A surface that mixes carboxylates with exposed nonpolar side chains poses a double problem for a binder, which must cover the nonpolar groups while giving the polar ones partners to replace the water they lose. The site considered here, on a Beta-catenin-like protein 1 N-terminal domain-containing protein from Pentapetalae, is such a surface, built from helices and adjoining loops. The binder is an antibody Fv.

Target sequence: MLSFAFGVIPVSKKNKKKGFKEELEERLISLIASLFGGILRGSRRERLLIKFVEHECEKIDRLMELYMRYSNRVKAETERLNDIELDDLEMDEEEKYNRKLDSGLYTLQLIAVILGHLWTSEHPQMRARIELLLKQNKLSRKDVKDVLQEYHGNVGDLEGPEEKERAQSKIQKFISAF

Starting design: VH: QVQLVQSGAEVKKPGASVKVSCKASGYISIFSLIHWVRQAPGQGLEYMGWIRRFFGNTNYAQKFQGRVTMTRDTSISTVYMEVRRLRSDDTAVYYCATSYNGNIVWGQGTLVTVSS VL: DIVMTQSPSSLSASVGDRVTITCRASQNIGKKLHWYQHEPGKAPKLLIYAAGRLAGGVTSRFSGSGSGTDFTLTISTLQPEDFATYYCLQKENGVLTFGGGTKVDIK

The two are predicted to dock like this:
């Protein structure tokens, strides 16, 4: 299942250049987050979780590598927006936030959601690996919690306030467990 | 080239609802806000609120709170604005708009006429 | 909440006249003030952004000035196509705030 998801995204030749590999990764991250959100319990969920234990947590190592890549892109974009003279465009904070989301902040939020699912599964091997990799990158669980807190604020009420509350409650459980 | 294309004119009776669509074409961030603004005959532009395309969260101007609902369908790059319990003074041209590179790109407008 | 007060609400002028329209913000907005030309039933057209910068494709007859709370749109030599309603607009944190508009009618 997980290997299948990673290999399936079609790619336009027009989008090939340096953006191809990154676009594929973003689509795969989104798919994985959706799978965890849709597969709540049972043997299916355990099979999904086991993929992250296989090969000495190889996929967790990859997630943390991507986490750092997108975190660094967001930092670079934030600095660029702060350094740019905006007299010509007079961008407000919402446009600045949209640019950060486009630069990688949304993907970073999805990675944090995936990490939330892995952490709350309470598999000691995955928790230990996540903690180790955070420390190696000079991060803590608080950094992941802060990203999740921001994602919590993005939840809309399109399907009504009850569905919004359920989604936000799930994210809050991740935040509390970190 | 960013373009907003709205649904066609509508005639409604008092008490009914109207749902106007706004489709984004060309490059525009999926995270952008779509604003809704209306103009009644002989009046100035009136701000109604916004919806953020991808996430679907909203902010309604106080006058419209409780009567207006904004929704979206990301698969067709479209947002919707619905006004319920229509009154004759809801007759207006309704515009969607979005910020793009510090400018505002406007839809062509949708005339909604509320008459008995 | 920021209130944009635009004056006059209407004016009558002849082709060739110099027209001046003002907009006052209830608090300091720096240069975050834009001017739009609007005919009812059509989309508004950007004329001036960031208080004084001319939008692409807009004739140099239009100019803008000001910062802080007081802003001015000037049409140096009014032409027949300039008879329209003009709005100042401010954007802040995703919210749009419009002035009341100035209708420029033919004398």
């Amino acid at each position: 299942m997980l290997s299948f998801a990673f290999g399936v995204i079609p790619v336009s030749k027009k989008n090939k250049k340096k953006g191809f590999k990154e676009e594929l990764e973003e689509r795969l991250i989104s798919l994985i987050a959706s799978l965890f959100g849709g597969i709540l319990r049972g043997s299916r969920r355990e099979r999904l979780l086991i993929k992250f234990v296989e090969h000495e947590c190889e996929k967790i190592d990859r997630l943390m590598e991507l986490y750092m890549r997108y975190s660094n892109r967001v930092k670079a974009e934030t600095e660029r927006l702060n350094d740019i003279e905006l007299d010509d465009l007079e961008m407000d904070e919402e446009e600045k936030y949209n640019r950060k989301l486009d630069s990688g902040l949304y993907t970073l939020q999805l990675i944090a959601v995936i990490l939330g699912h892995l952490w709350t599964s309470e598999h000691p091997q995955m928790r230990a690996r996540i903690e180790l990799l955070l420390k190696q990158n000079k991060l803590s669980r608080k950094d992941v919690k802060d990203v999740l807190q921001e994602y919590h604020g993005n939840v809309g009420d399109l399907e009504g306030p009850e569905e919004k509350e359920r989604a936000q409650s799930k994210i809050q459980k991740f935040i509390s467990a970190f | 080239q960013v373009q907003l294309v709205q649904s066609g004119a509508e005639v409604k009776k008092p008490g009914a609802s109207v749902k106007v669509s706004c489709k984004a074409s060309g490059y525009i961030s999926i995270f952008s806000l779509i604003h809704w603004v209306r103009q009644a005959p002989g009046q100035g532009l009136e701000y109604m609120g916004w919806i953020r395309r991808f996430f679907g969260n909203t902010n309604y101007a106080q006058k419209f709170q409780g009567r207006v609902t904004m929704t979206r369908d990301t698969s067709i790059s479209t947002v919707y604005m619905e006004v319920r319990r229509l009154r004759s003074d809801d007759t207006a041209v309704y515009y969607c708009a979005t910020s793009y590179n510090g400018n505002i790109v406007w839809g062509q407008g949708t005339l909604v006429t509320v008459s008995s | 909440d920021i209130v944009m007060t635009q004056s006059p609400s209407s004016l009558s002028a002849s082709v060739g006249d110099r027209v001046t329209i003002t907009c006052r913000a209830s608090q300091n907005i720096g240069k975050k003030l834009h001017w739009y030309q609007h005919e009812p039933g059509k989309a508004p057209k950007l004329l001036i952004y960031a208080a004084g910068r001319l939008a692409g494709g807009v004739t140099s007859r239009f100019s803008g000035s000001g910062s802080g709370t007081d802003f001015t749109l000037t049409i140096s030599t009014l032409q027949p196509e300039d008879f329209a309603t003009y709005y100042c607009l401010q954007k802040e944190n995703g919210v749009l705030t419009f002035g009341g508009g100035t209708k420029v009618d033919i004398k």

All structures and outcomes are computed rather than measured, with each mutation's effect inferred from the predicted interface. Numbering runs sequentially along each chain rather than following an antibody scheme. Binder residues carry the label VH or VL, and unlabelled residues belong to the target.

Initially, VH F31 in CDR-H1 and VH F54 and VH F55 in CDR-H2 gather around Y106, while VH R52 hydrogen-bonds to N98 and CDR-H3 lies against E95. Each round alters the template, the best design so far, and is compared with it.

In the first round, the VH F55->Y + VL G94->P variant's predicted binding underperforms the template. VH F55 lies against L101, Y106 and N154, but in the shifted pose the tyrosine retains only Y106. The proline in CDR-L3 merely grazes E94. Either the added hydroxyl or the stiffened loop could be responsible.

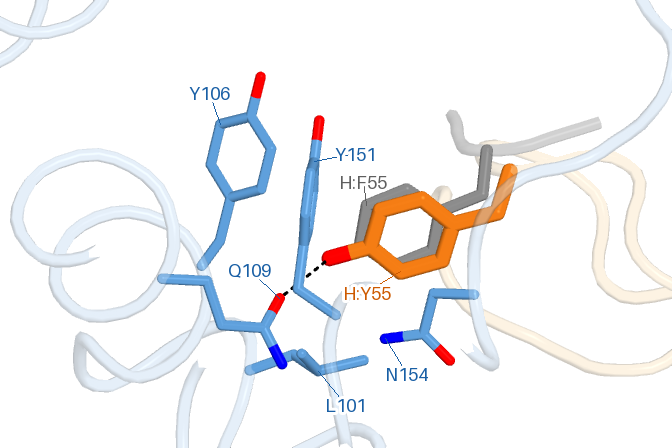
VH F55->Y beside L101, Y106, Q109, Y151 and N154, with the old side chain gray, the new one orange and target residues blue. Each close-up shows one of several predicted models, with close polar atoms joined by dashes; the text counts only contacts that most of the models share.

Predicted binding after VH F31->Y + VH F55->Y is stronger, and this variant becomes the template. VH Y31 keeps the phenylalanine's contacts with L101, D102 and Y106. This time VH Y55 holds its place, adding a contact with Y151 and a hydrogen bond to Q109, while VH H35 and VH S99 gain hydrogen bonds to E94. Tyrosine plausibly suits a nonpolar patch with a polar rim, and the earlier setback may have come from the proline.

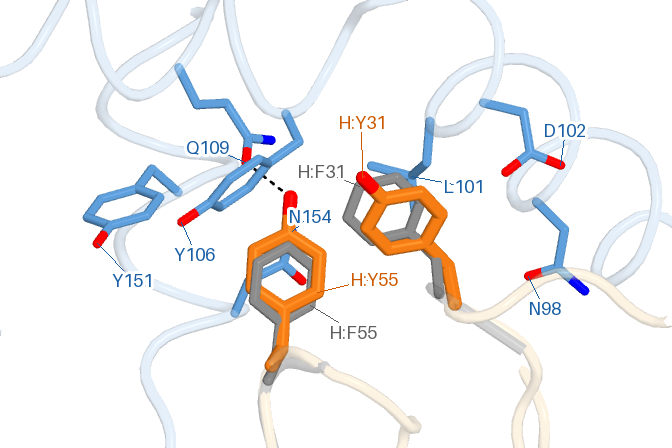
VH F31->Y + VH F55->Y with L101, D102, Y106, Q109, Y151 and N154.

For VH G56->S + VH G102->W, the computed call is far worse. VH G56 in CDR-H2 skims the G156 to L158 loop, and the serine rests against L158. In CDR-H3, the tryptophan trades the glycine's backbone hydrogen bond to E95 for contact with M91, and the pose moves. Either glycine may permit a close approach that a side chain obstructs.

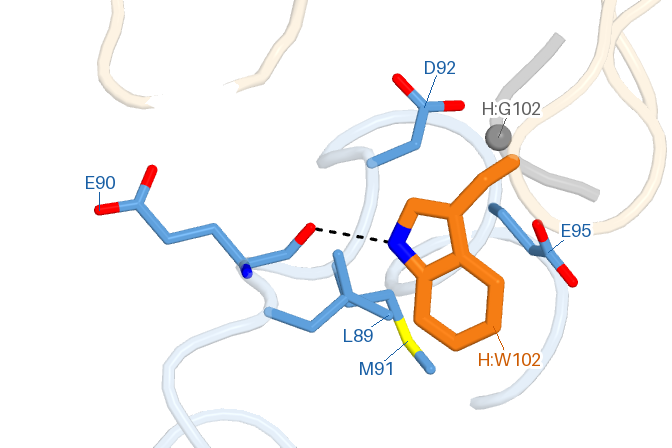
VH G102->W near L89, E90, M91, D92 and E95.

Modelled binding after VH S29->V + VH R52->L deteriorates sharply. In the template, VH S29 of CDR-H1 hydrogen-bonds to D102, while VH R52 lies along Y97 and hydrogen-bonds to N98. Neither aliphatic replacement can make such bonds, which may explain the loss, but the variant cannot be placed reliably and its contacts are unknown.

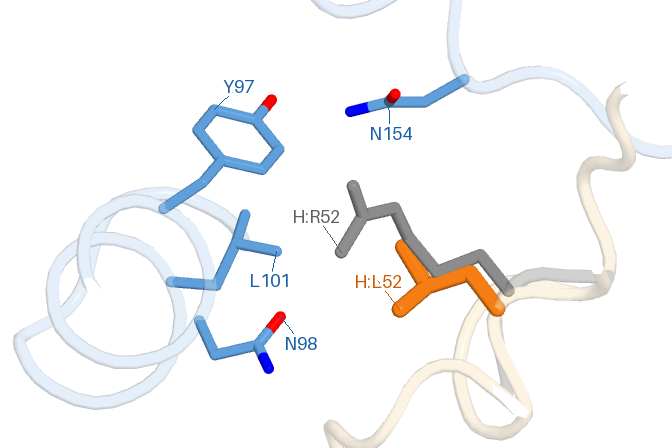
VH R52->L, with the variant laid onto the earlier pose beside Y97, N98, L101 and N154.

The VH F54->V + VL L96->W variant's predicted binding outperforms the template by a wide margin, and both mutations are carried forward. The valine preserves the contact with Y106 using less bulk, and the tryptophan in CDR-L3 brushes E94, where the leucine had no consistent contact. VH N57 moves its hydrogen bond from the backbone of G153 to that of N154, while the bond from VH S29 to D102 and a salt bridge from VL K91 to E94 disappear. CDR-H2 may seat better, although these contacts do not readily explain so large a gain.

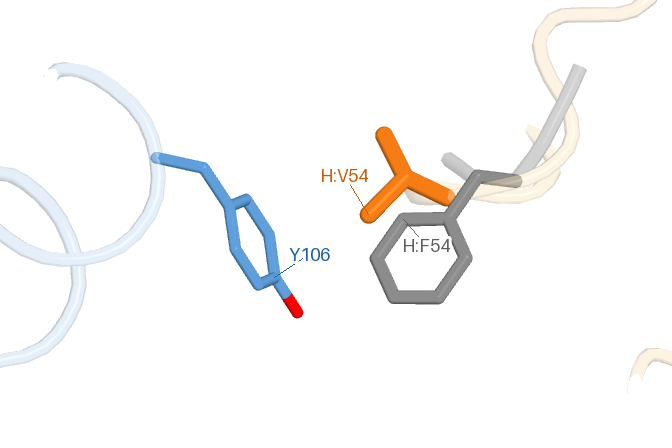
VH F54->V beside Y106.

Binding after VH R52->L + VH G102->I is predicted to be weaker. The antibody adopts a different pose, with the leucine against T78 and the isoleucine just reaching D87. The arginine's contacts with Y97, L101 and N98 are gone, as is the glycine's backbone bond to E95. Both variants carrying this leucine fare poorly, suggesting that arginine's long stem and polar tip help fix the orientation.

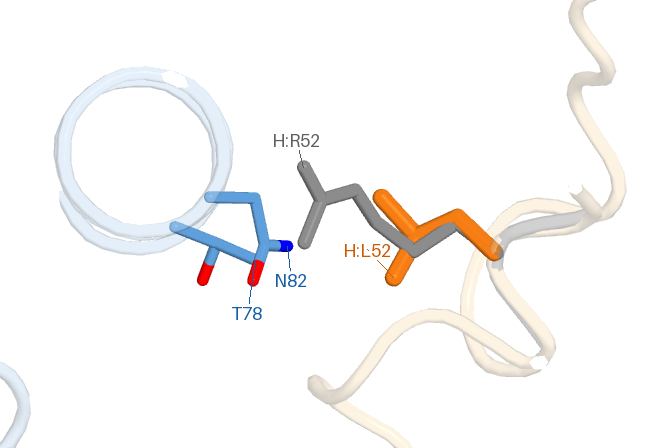
VH R52->L, with the old binder laid onto the new pose near T78 and N82.

For VH S99->K + VL K91->Y, the predicted call is no real difference, and the template stands. The lysine in CDR-H3 replaces serine's hydrogen bond to E94 with salt bridges to D92 and E95. Meanwhile, the tyrosine in CDR-L3 touches D92 but gives up the salt bridge there, and VH N101 loses its backbone bond to E95. Moving a positive charge between the chains may simply balance out.

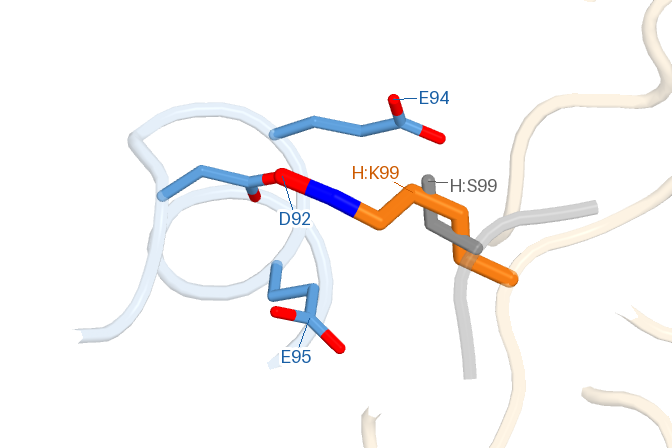
VH S99->K among D92, E94 and E95.

Computed binding after VH S32->A + VH G56->I deteriorates greatly. The alanine in CDR-H1, like the serine, only skims N98. The isoleucine leans on L158, while framework residue VH R72 loses that leucine and VH N57 loses N154. Although VH S29 regains its bond to D102, a side chain at VH position 56 again seems to displace more than it adds.

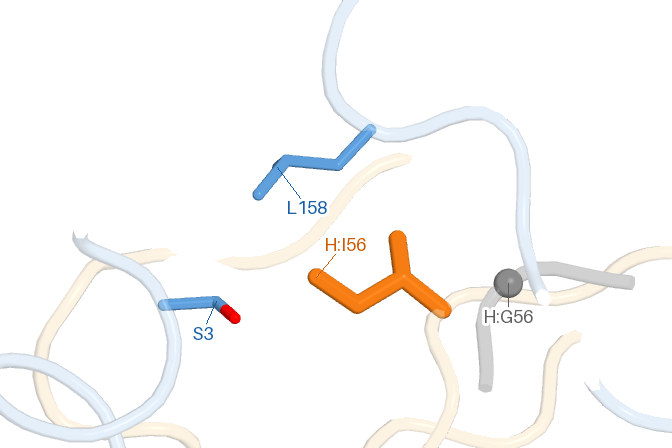
VH G56->I with S3 and L158.

The VH Y31->F + VH N57->F variant's predicted binding falls far below the template's. VH F31 touches the same residues as the tyrosine. In CDR-H2, VH F57 spreads across Y151, N154, V155 and L158 but forfeits asparagine's hydrogen bond to the N154 backbone. The pose shifts, VH T58 gains bonds to D157, and VH Y55 loses both its contact and its hydrogen bond with N154. The new ring may be competing with its neighbour for the same surface.

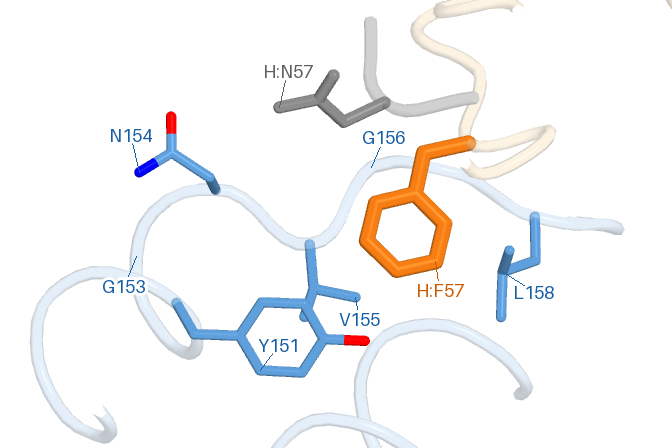
VH N57->F with Y151, N154, V155 and L158.

Modelled binding after VH Y31->F + VH V54->F is much weaker. VH F31 again keeps L101, D102 and Y106, but VH F54 has no lasting contact where valine touched Y106. VH Y55 and VH N57 lose their hydrogen bonds to N154, and new bonds elsewhere evidently do not compensate. This supports valine at VH position 54, although the hydroxyl of VH Y31, absent from both this variant and the preceding one, may also matter.

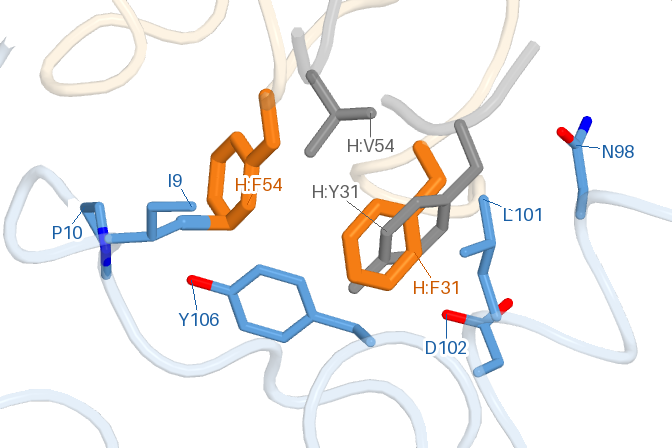
VH Y31->F + VH V54->F with I9, P10, L101, D102 and Y106.

For VH I51->M + VL G94->N, the computed call is better, and the pair enters the template. The flexible methionine in CDR-H2 reaches L158, which isoleucine did not consistently touch. The backbone of VH G56 and both the backbone and hydroxyl of VH T58 now hydrogen-bond with D157, while VH N57 releases the N154 backbone. VL N94 grazes E94 just as glycine did, so closer engagement of the D157 loop is the likelier, though unisolated, explanation.

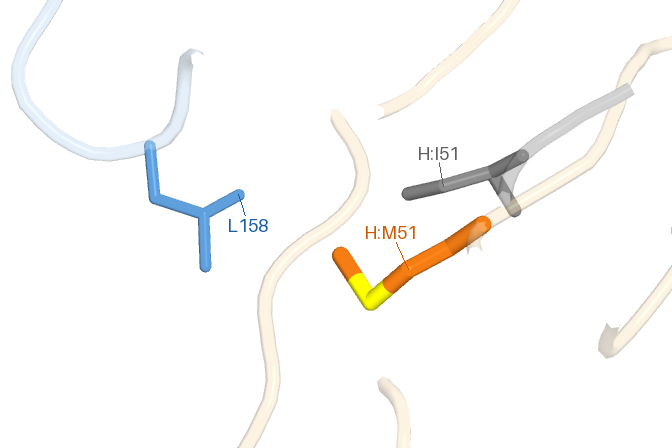
VH I51->M beside L158.

Predicted binding after VH I28->D + VH N57->R remains comparable, and neither mutation is kept. VH position 28 in CDR-H1 stays clear of the target. The arginine maintains contact with N154 but approaches the like charge of K164. As the pose shifts, VH N101 gains a hydrogen bond to R99 and VH S32 loses one to N98, changes that may offset each other.

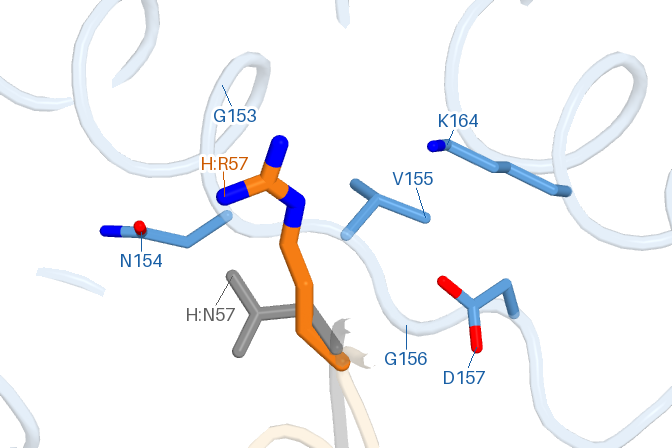
VH N57->R near N154, D157 and K164.

The VH Y31->S + VH Y55->F variant's modelled binding underperforms the template. The serine touches L101 and hydrogen-bonds to D102 but no longer reaches Y106. The phenylalanine covers the same residues as the tyrosine yet cannot hydrogen-bond to Q109 or N154. With a ring removed at one position and a hydroxyl at the other, the loss cannot be apportioned.

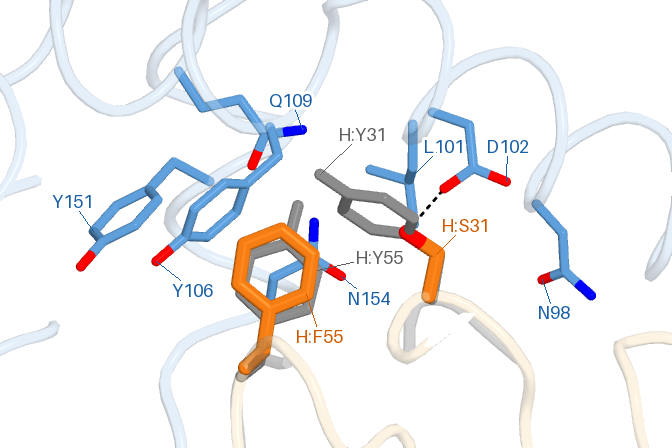
VH Y31->S + VH Y55->F with L101, D102, Y106, Q109 and N154.

Binding after VH T58->I + VH S99->D is predicted to be about the same, leaving the template unchanged. The isoleucine keeps the backbone bond to D157 but lacks threonine's hydroxyl. The aspartate gives up serine's hydrogen bonds to D92 and E94 and sits near the like charge of E95. In the shifted pose, however, VH N101 pairs its backbone with V8 and I9, which may make up the deficit.

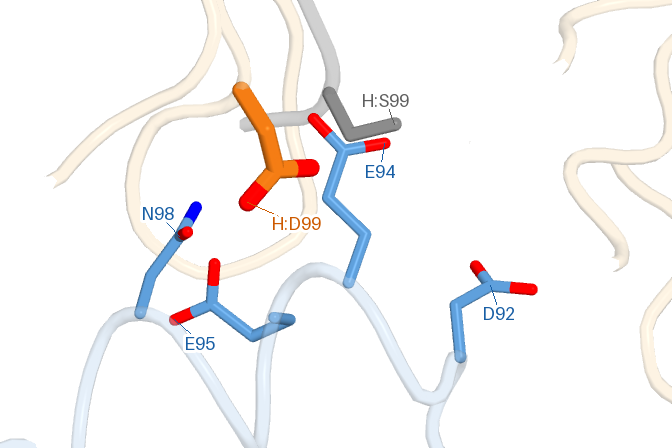
VH S99->D near D92, E94, E95 and N98.

For VH Y55->N + VH Y100->R, the predicted call is far worse. The short asparagine only brushes Y106, abandoning L101, Q109, Y151 and N154, and the arginine in CDR-H3 loses the backbone bond to E95. The pose moves, separating VH M51 from L158 and breaking the bond between VH G56 and D157. Polarity alone appears unable to replace the ring at VH position 55.

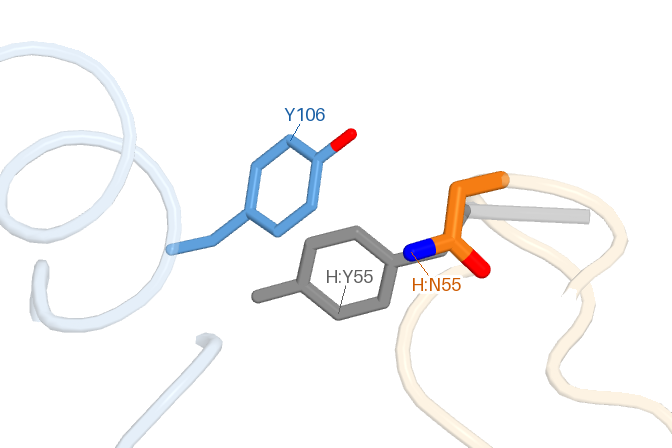
VH Y55->N, with the old binder laid onto the new pose beside Y106.

Computed binding after VH Y55->R + VH G56->R deteriorates steeply. VH R55 still reaches Y106 and Y151 and hydrogen-bonds to Q109, but loses L101 and N154. VH R56 lies against L158 in place of glycine's backbone bond to D157, and VH M51 loses L158 as the pose shifts. The bulky pair probably pushes CDR-H2 out of register.

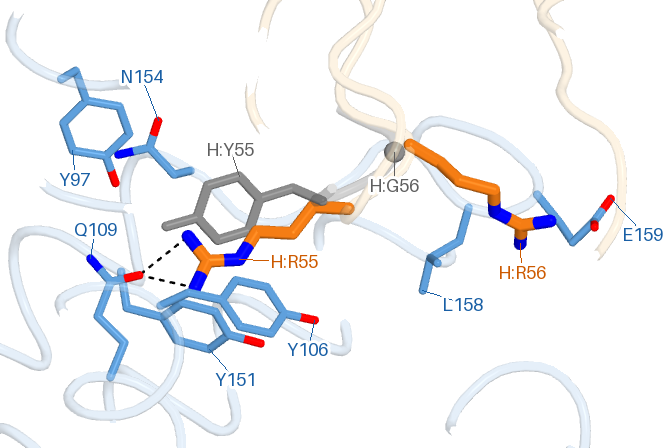
VH Y55->R + VH G56->R with Y106, Q109, Y151, N154 and L158.

The VH S32->T + VL Y49->F variant's predicted binding parallels that of the template, which is retained. The threonine touches N98 without serine's hydrogen bond, and framework position VL 49 has no persistent contact with either ring. VH Y100 also loses its backbone bond to E95, so neither bond appears essential.

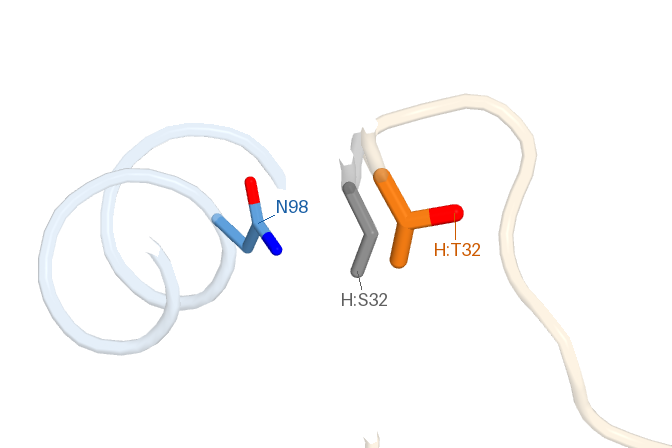
VH S32->T beside N98.

The best design overall is therefore the template from round eleven, carrying VH F31->Y + VH I51->M + VH F54->V + VH F55->Y + VL G94->N + VL L96->W. Its interface is modelled with confidence, and it is predicted to bind far better than the starting design.

Final design: VH: QVQLVQSGAEVKKPGASVKVSCKASGYISIYSLIHWVRQAPGQGLEYMGWMRRVYGNTNYAQKFQGRVTMTRDTSISTVYMEVRRLRSDDTAVYYCATSYNGNIVWGQGTLVTVSS VL: DIVMTQSPSSLSASVGDRVTITCRASQNIGKKLHWYQHEPGKAPKLLIYAAGRLAGGVTSRFSGSGSGTDFTLTISTLQPEDFATYYCLQKENNVWTFGGGTKVDIK

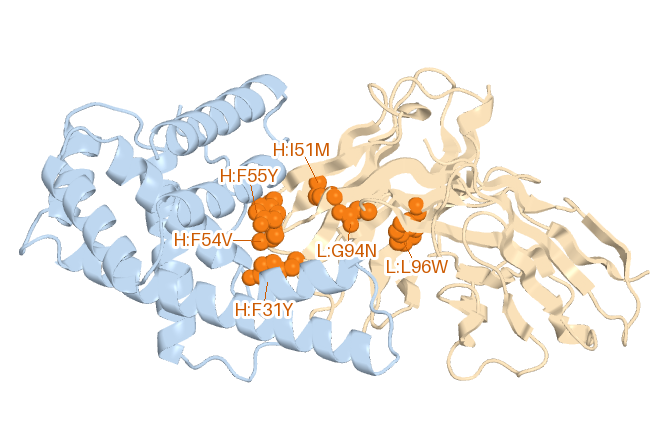
The whole final complex, with the target pale blue, the binder pale orange and side chains that differ from the start shown as orange spheres.

Because every mutation is made with a partner, the preferences of individual positions remain inferences. The predictions favor an interface carried mainly by VH, with tyrosines at VH positions 31 and 55 covering L101 and Y106 and the latter's hydroxyl reaching Q109 and N154. Beside them, they favor a compact valine at VH 54 and an arginine at VH 52 that spans Y97 and bonds to N98. The D157 and L158 loop appears best met by methionine at VH 51, glycine at VH 56 and backbone hydrogen bonds. VL W96 and VL N94 accompany gains but have little direct contact.

Around D92, E94 and E95, the predictions favor neutral hydrogen-bond donors, including the CDR-H3 backbone with glycine at VH 102, and show no clear reward for placing a charge at VH 99. They disfavor side chains at either VH glycine, 56 or 102, leucine at VH 52, phenylalanine at VH 54 or 57, and loss of either tyrosine's ring or hydroxyl. Above all, they disfavor new contacts gained by unseating CDR-H2.